# Nanobody substitutions against an Acidobacteriota anti-sigma factor antagonist

The starting design is a 121-residue nanobody that sits against a largely helical face of an anti-sigma factor antagonist from an unclassified Acidobacteriota. CDR1 meets target S57, L89 and T93, CDR2 lies over target G61, V64 and I98, and CDR3 covers target K85, R88, L89 and M92. All structures and changes in binding described here are computed, with none measured.

Target sequence: MSLDIKSREERGVTVVVPRGRLTLDYGSRLHDEVKRVVEGGARRVLIDLSAVDYVDSHGLGQMVACQTTLRRHEGQLRFAGLNEKVHRLMEMTSIPRILQFDSDLPTGLSKLAGTA

Starting nanobody: QVQLQESGGGLEQPGGSLRLSCATSGVTGIIQLMGWYRQAPGKQRELVATFLGEETTYYADFVEGRFTISRDNAKNTVYLQMNGLRPEDTAVYYCHAIEEDRDTQELYQYWGQGTQVTVSS

The two are predicted to dock like this:
């Protein structure tokens, strides 16, 4: 199995941590987890991408779907961790305004915790 | 080498409709993104609509539900159905694709030649 997703609470922020590959082979598992935590009341969500080995356009699509879910519930979503391919795809498509990235987990967490 | 050919542009009245087509050939890698951009005179090229992977679509805010992106994989063709056209939609519309090389994972960007859409004022 090459995708595992765990969630935790920290400073009022729900931190979602996928590990492995965000590809077509694993369906909508990232978006499903975000939907689950939002239905449970989460409104400030941080997705930590630091343990993600590979992302394709399907994975990028899931990240956009997560953003849509949070916006529908008037919540906030940020992504932490560098992924060169995601960055490159965002730059080539001019979609950087859709998703909010931070260089690392502490930075993203502080921005979300500070919005209260 | 990927080649993109747009068609379906033309002159239309406000409230009218057009359907743009983009035929794709020469793909040897994996298409990561495919969609439509536009560029009006004196403005920067801007995203209109795109597929993100297999099923996810993204639309720019100015579309306001008037346009629909779709595709026919059997024909290697992506479409933009444009309804409720306005004079502000006047622009050259470009098909856009990003291909990933299967071996190196390098990303290559491709543009069509563009098709003119003109909506009378």
């Amino acid at each position: 199995m090459s995708l595992d997703i765990k969630s935790r609470e920290e400073r009022g922020v729900t931190v979602v941590v996928p590990r492995g590959r965000l590809t077509l082979d694993y369906g909508s598992r990232l978006h499903d987890e975000v939907k689950r935590v939002v239905e449970g009341g989460a409104r400030r969500v941080l997705i930590d991408l630091s343990a993600v080995d590979y992302v394709d356009s399907h994975g990028l699509g899931q990240m956009v779907a997560c953003q849509t879910t949070l916006r529908r519930h008037e919540g906030q979503l940020r992504f932490a961790g560098l992924n060169e391919k995601v960055h490159r795809l965002m730059e080539m498509t001019s979609i950087p305004r859709i998703l909010q990235f931070d260089s690392d987990l502490p930075t993203g967490l502080s921005k979300l915790a500070g919005t209260a | 080498q990927v080649q993109l050919q747009e068609s379906g542009g033309g002159l239309e009245q406000p409230g009218g409709s057009l359907r743009l087509s983009c035929a794709t050939s020469g793909v040897t890698g994996i298409i990561q993104l495919m969609g439509w951009y536009r560029q009006a005179p004196g403005k920067q090229r801007e995203l209109v609509a795109t597929f993100l992977g297999e099923e996810t679509t993204y639309y720019a805010d100015f579309v306001e539900g008037r346009f629909t992106i779709s595709r026919d994989n059997a024909k290697n063709t992506v479409y933009l159905q444009m309804n409720g056209l306005r004079p502000e939609d006047t622009a050259v519309y470009y098909c856009h694709a990003i291909e990933e090389d299967r071996d190196t994972q390098e990303l290559y960007q491709y543009w069509g030649q563009g098709t003119q859409v003109t909506v009378s004022s």

Numbering is sequential along each chain and follows no antibody scheme. Residues belong to the binder unless marked as the target's. Each round modifies the parent sequence, the best design up to that point.

## Round 1: L52F

L52, in CDR2, rests against target G61 and V64. L52F is expected to leave affinity about the same, so the parent stays. The ring also reaches target L60 and I95, but L107 loses a backbone hydrogen bond to target R88, which may offset the gain.

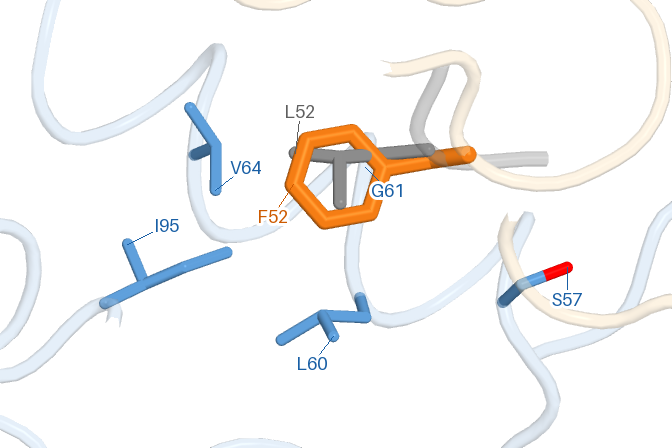
L52F near target L60, G61, V64 and I95, with the old side chain gray, the new one orange and the target's residues blue. The close-ups each come from a single predicted structure, whose polar contacts are dashed; only those that persist from model to model count as bonds in the text.

## Round 2: L52I+G53L

This pair changes the same leucine and its neighbor G53, which only grazes target S57 and H58. Introduced into the binder, it gives a lower predicted affinity and is dropped. The complex cannot be modelled reliably, so contacts offer no explanation.

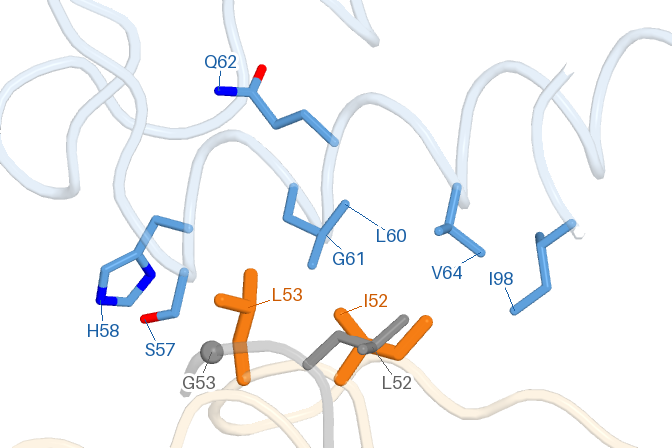
L52I+G53L with target S57, H58, G61 and V64.

## Round 3: Q32Y+M34L

In CDR1, Q32 hydrogen-bonds to target S57, while M34 makes no lasting contact. The complex bearing Q32Y+M34L is likely about as tight as the parent's, and neither change is kept. Y32 lies along target D56, S57 and L89 and hydrogen-bonds to target K85 and the V55 backbone, apparently trading one polar network for another. L34 stays out of the interface.

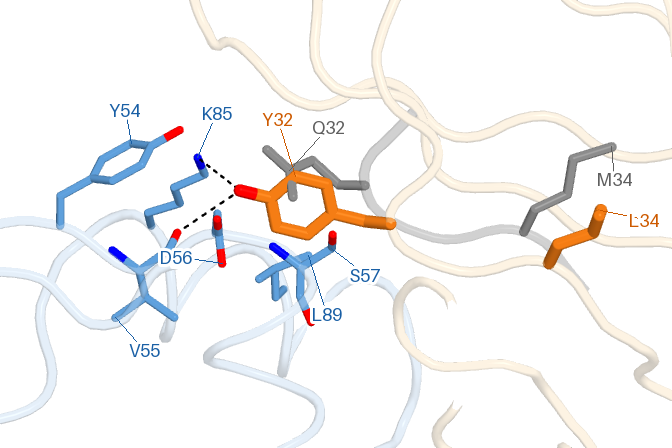
Q32Y+M34L with target V55, D56, S57, K85 and L89.

## Round 4: Y58W

Y58, in CDR2, leans on target I98. When Y58W is introduced, predicted binding is essentially unchanged, and tyrosine stays. Tryptophan makes the same contact, suggesting that either ring serves.

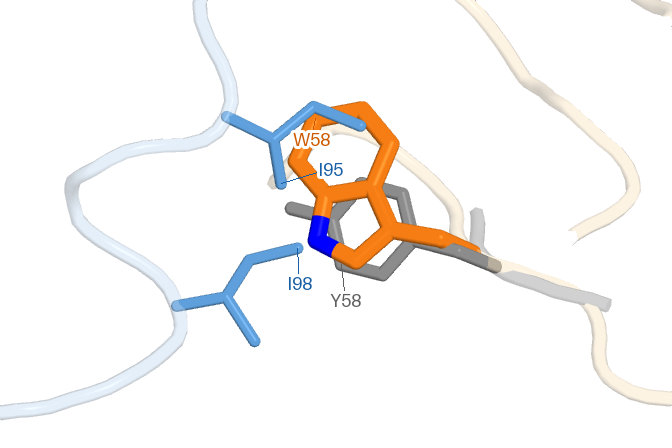
Y58W beside target I95 and I98.

## Round 5: I98A

The binder's I98, in CDR3, contacts target L89 and M92. The I98A variant is predicted to be a stronger binder and becomes the parent. Alanine hardly reaches the target, but L33 now meets target M92, Y37 hydrogen-bonds to that residue's backbone, and Y58 gains target I95. Removing bulk probably lets the surrounding residues settle closer.

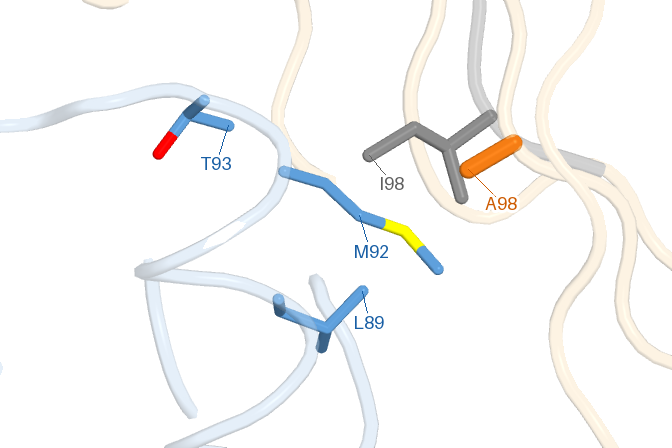
I98A with target L89, M92 and T93.

## Round 6: L33E+Q109M

L33, in CDR1, sits against target L89, M92 and T93, and Q109, in CDR3, touches target M92. Here L33E+Q109M sharply lowers predicted binding and is discarded. No dependable pose emerges. A charge in that largely nonpolar patch could be costly, though the two effects cannot be separated.

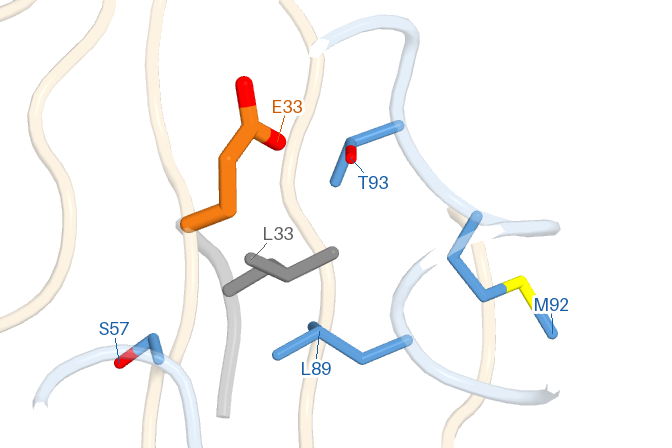
L33E with target S57, L89, M92 and T93.

## Round 7: L33N

The same leucine, contacting target L89, M92 and T93, now changes alone. L33N is expected to lower affinity greatly and is not kept. The pose is again uncertain, but in this parent the position seems to depend on nonpolar contact.

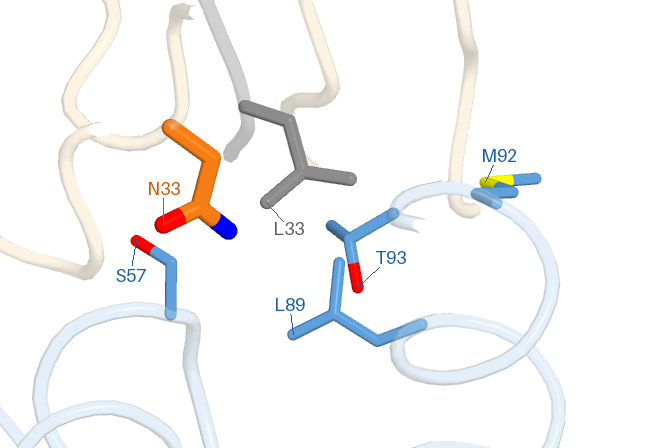
L33N with target S57, L89, M92 and T93.

## Round 8: Q32F+L33E

Q32 still hydrogen-bonds to target S57, next to L33 and its nonpolar contacts. Together, Q32F+L33E give a greatly improved predicted affinity and are carried forward.

The binder shifts on the target. F32 lies against target D56, S57, L60 and L89, while E33 hydrogen-bonds to the side chain and backbone of target S94. Framework residues join in, with Y37 reaching target S94 and R97, and L47 touching target S94. L33E was also part of the unfavorable pair in round 6, so context matters. Plausibly the phenylalanine takes over the nonpolar role while the shift gives glutamate a polar partner.

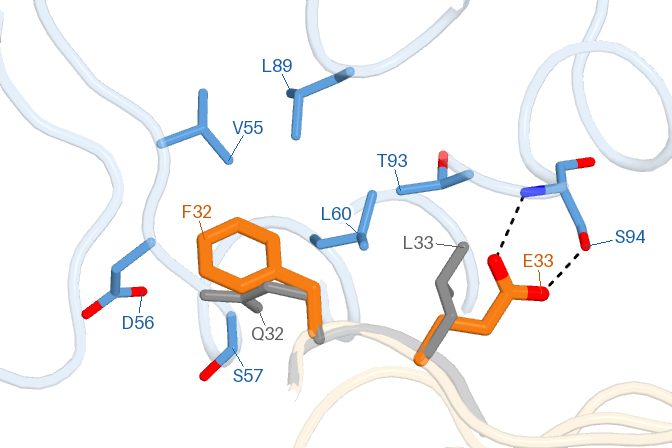
Q32F+L33E with target S57, L60, L89 and S94, the old binder laid onto the new pose.

## Round 9: G53N

G53 makes only glancing contact with target S57. The complex bearing G53N is likely looser than the parent's, so glycine stays. Asparagine adds a hydrogen bond to the target S57 backbone, so the contacts do not explain the loss. The loop may need glycine's conformational freedom.

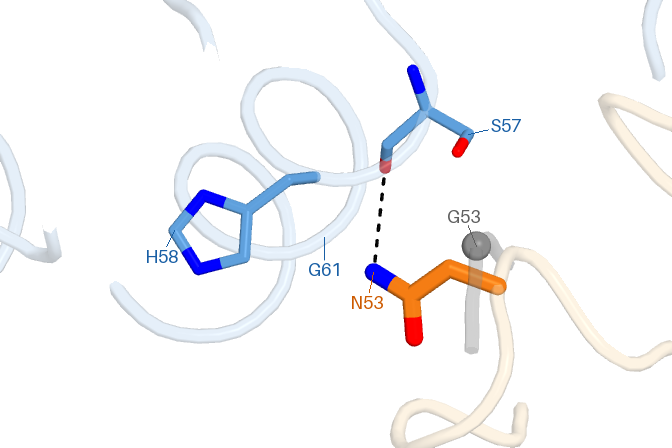
G53N with target S57, H58 and G61.

## Round 10: L52F+Q109R

L52 now touches target L60, V64 and I98, and Q109 rests on target M92. With L52F+Q109R, predicted binding improves, and the pair enters the parent sequence. F52 extends its contacts to target S94 and I95, while R109 hydrogen-bonds to the backbone of target E91 and T93. An aromatic ring suits the nonpolar patch, and arginine suits exposed carbonyls. L52F was neutral in the earlier pose, but that does not settle which substitution helps here.

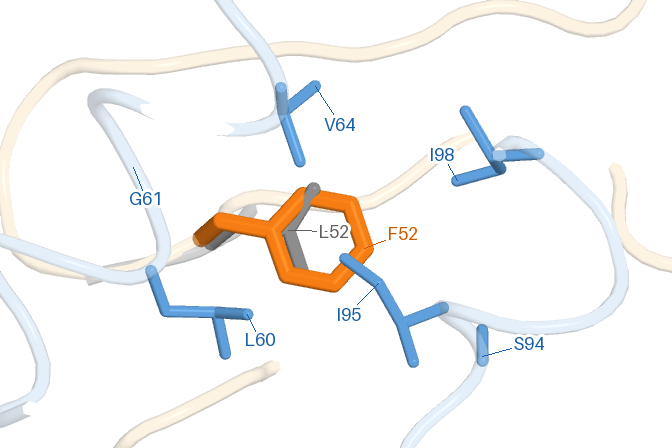
L52F with target L60, V64, S94, I95 and I98.

## Round 11: G53L+H96G

G53 brushes target S57, and H96, in CDR3, brushes target S94. The G53L+H96G variant is a weaker binder by prediction and is set aside. L53 meets target S57, G96 has no stable contact, and the pose moves, taking F32 off target D56 and L89 and F52 off target L60. Either substitution could cause the displacement.

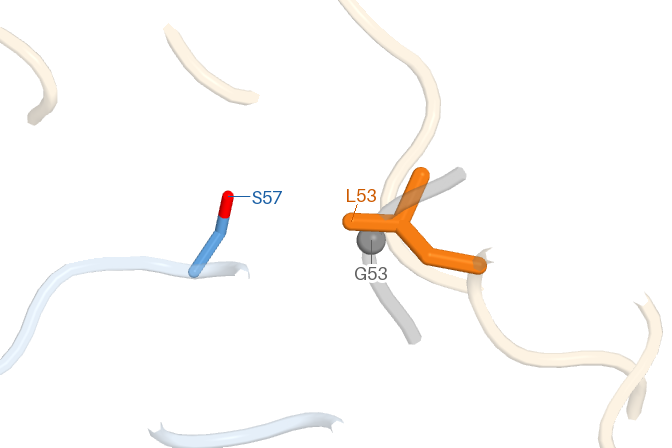
G53L beside target S57.

## Round 12: Y58D

Y58 lies against target I98. Here Y58D lowers predicted binding steeply and is rejected. Aspartate still touches target I98 and forms a salt bridge with target R97, but Y37 and R45 lose target R97, and L47 loses target I98. The new ion pair apparently cannot make up for the ring and these framework contacts.

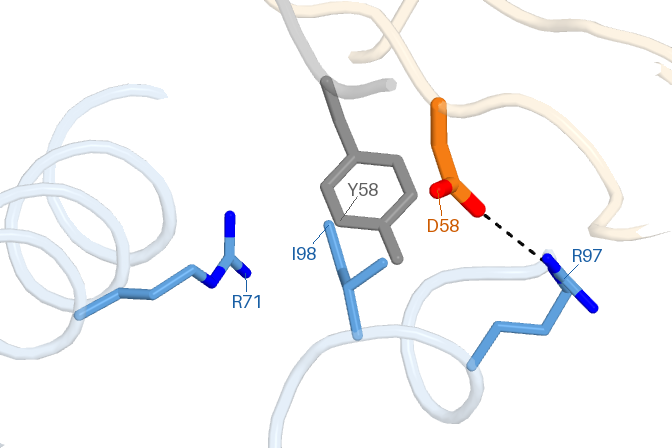
Y58D with target R71, R97 and I98.

## Round 13: E33N+G53Y

E33 hydrogen-bonds to target S94, and G53 sits at the edge of target S57. E33N+G53Y is expected to lower affinity substantially, so the parent stands. N33 still bonds to target S94, and Y53 contacts target S57 and H58. However, the binder moves, pulling F32 from target D56 and L89 and breaking the bond between Y37 and target S94. The cost may lie in that rearrangement.

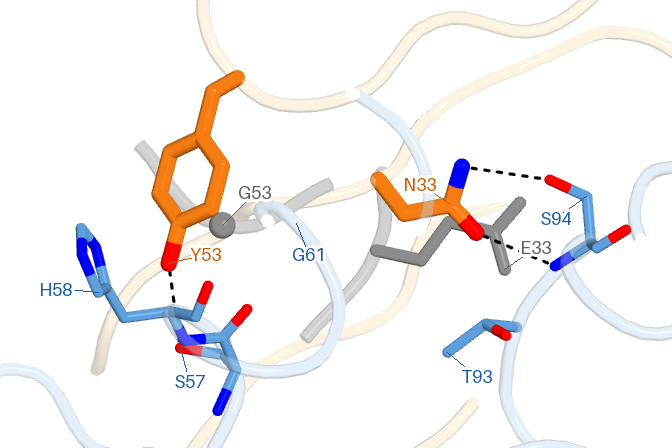
E33N+G53Y with target S57, H58, T93 and S94.

## Round 14: I31L+E33Q

I31, in CDR1, scarcely reaches target S57, while E33 holds target S94. Introduced together, I31L+E33Q give a severely compromised predicted affinity and are dropped. The L31 backbone bonds to target S57, but Q33 leaves target S94 for T93, and R109 swaps its backbone partners for target M92. Loss of the glutamate's bonds is a plausible cause, though it is not isolated.

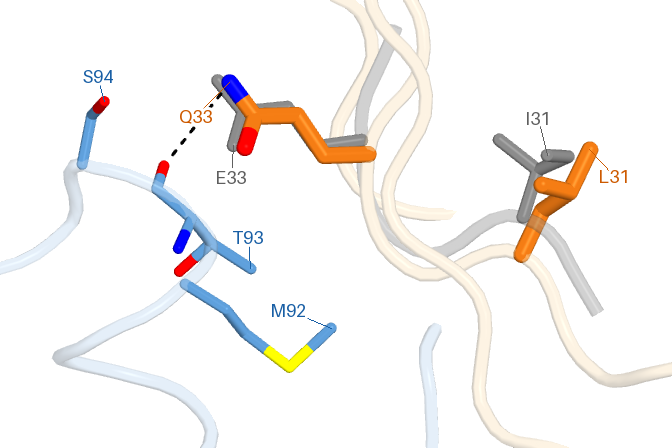
I31L+E33Q with target M92, T93 and S94.

## Round 15: I30N+F32L

I30, in CDR1, lightly touches target S57, and F32 spans target D56, S57, L60 and L89. The complex bearing I30N+F32L is likely no different in strength, and the parent is retained. N30 makes no lasting contact, while L32 keeps target L89 and adds T93. A smaller nonpolar side chain seems adequate at position 32.

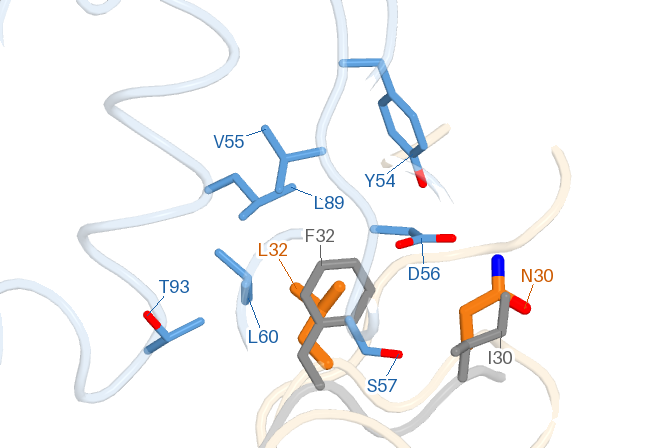
I30N+F32L with target D56, S57, L60, L89 and T93.

## Round 16: R109G

R109 bonds to the backbone of target E91 and T93 and lies along target M92. When R109G is introduced, predicted binding weakens, so arginine stays. Glycine loses those bonds and only skims target M92, which supports a real contribution from the arginine side chain.

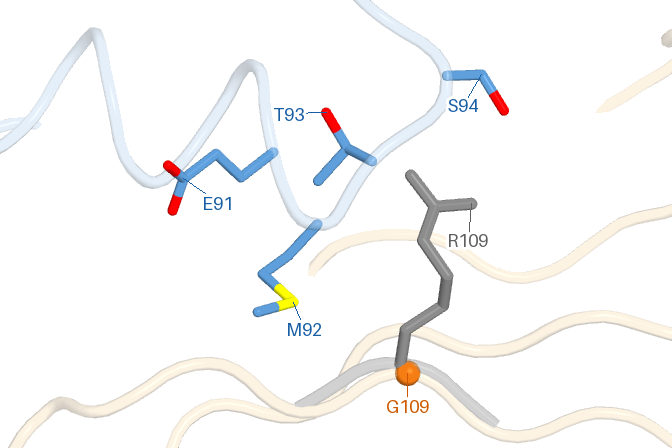
R109G with target E91, M92 and T93.

## Round 17: I30H+Y58M

I30 is marginal to target S57, and Y58 covers target I98. The I30H+Y58M variant is predicted to be a much weaker binder and is not adopted. H30 stays clear of the target, while M58 touches target V64 and I98. The contacts do not account for the drop, though loss of the ring would fit round 12.

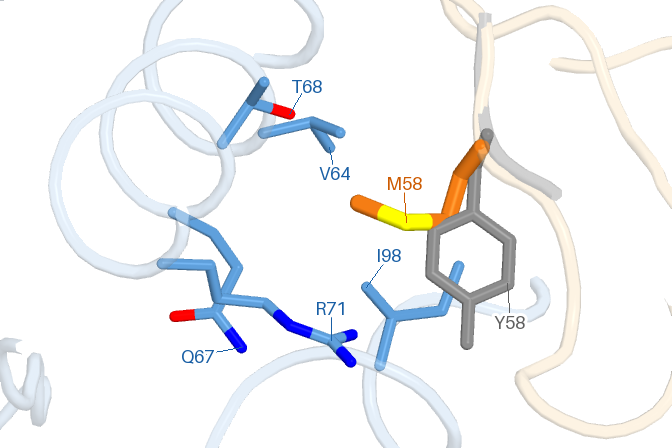
Y58M with target V64, R71 and I98.

## Round 18: E33L

This substitution returns E33, the partner of target S94, to its original leucine. Here E33L greatly lowers predicted binding, and glutamate stays. Leucine touches target T93 and I95 but cannot hydrogen-bond through its side chain. Y37 also loses target S94 and R97, and R45 loses target R97. In this pose, glutamate appears to organize a wider polar network.

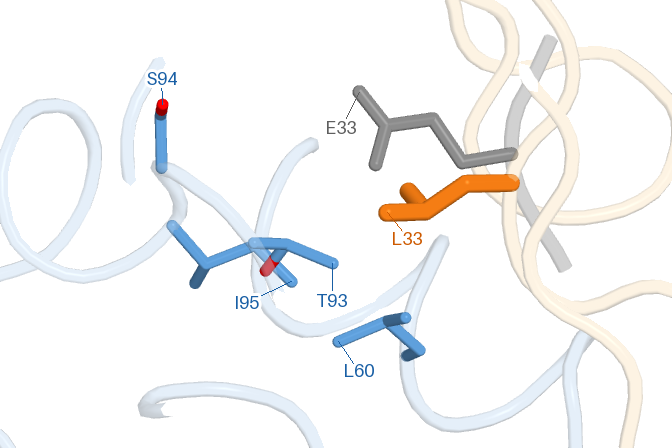
E33L with target L60, T93, S94 and I95.

## Round 19: Y58I

Y58, against target I98, is again the site. Y58I is expected to lower affinity markedly and is not kept. Isoleucine retains that contact, but Y37 loses target R97, L47 loses target I98, and T56 loses its bond to the target G61 backbone. Hydrophobicity alone seems insufficient, and a flat ring may brace these neighbors.

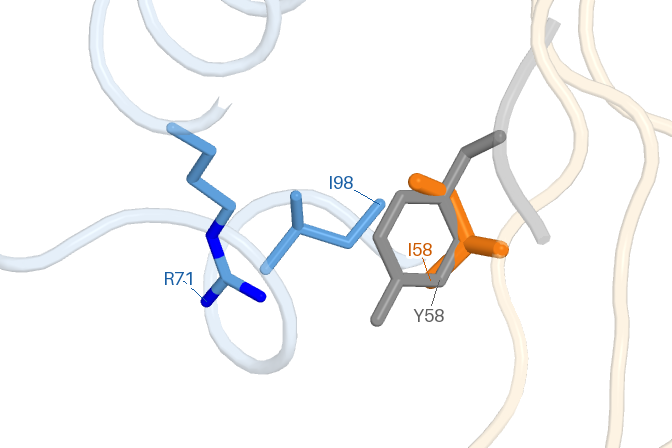
Y58I with target R71 and I98.

## The resulting design

The best design is the one from round 10, carrying Q32F+L33E+L52F+I98A+Q109R. It is predicted to bind far better than the start, through a confidently modelled interface.

Final nanobody: QVQLQESGGGLEQPGGSLRLSCATSGVTGIIFEMGWYRQAPGKQRELVATFFGEETTYYADFVEGRFTISRDNAKNTVYLQMNGLRPEDTAVYYCHAAEEDRDTQELYRYWGQGTQVTVSS

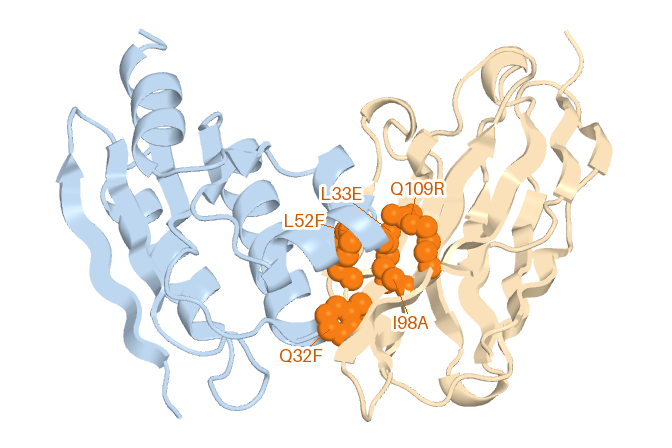
The whole final complex, target pale blue and binder pale orange, with side chains that differ from the start as orange spheres.

## What this target wants

The predictions favor nonpolar contacts arranged around a polar anchor at target S94. Glutamate at binder position 33 supplies that anchor, supported by Y37, but it is favorable only in the shifted pose that arrives with Q32F. Position 32 suits phenylalanine, or probably leucine, against target L89. Phenylalanine at 52 covers target L60, V64, I95 and I98, and position 58 favors an aromatic ring over target I98. Arginine at 109 reaches the backbone of target E91 and T93, while alanine at 98 appears to leave useful room.

The predictions argue against replacing E33 in this pose, putting a nonaromatic residue at 58, or stripping the side chain from 109. Every variant with a side chain at 53 also fares worse, although only asparagine is tested alone. An added hydrogen bond or salt bridge is not enough to favor a design, particularly when the framework loses its hold on target S94, R97 or I98.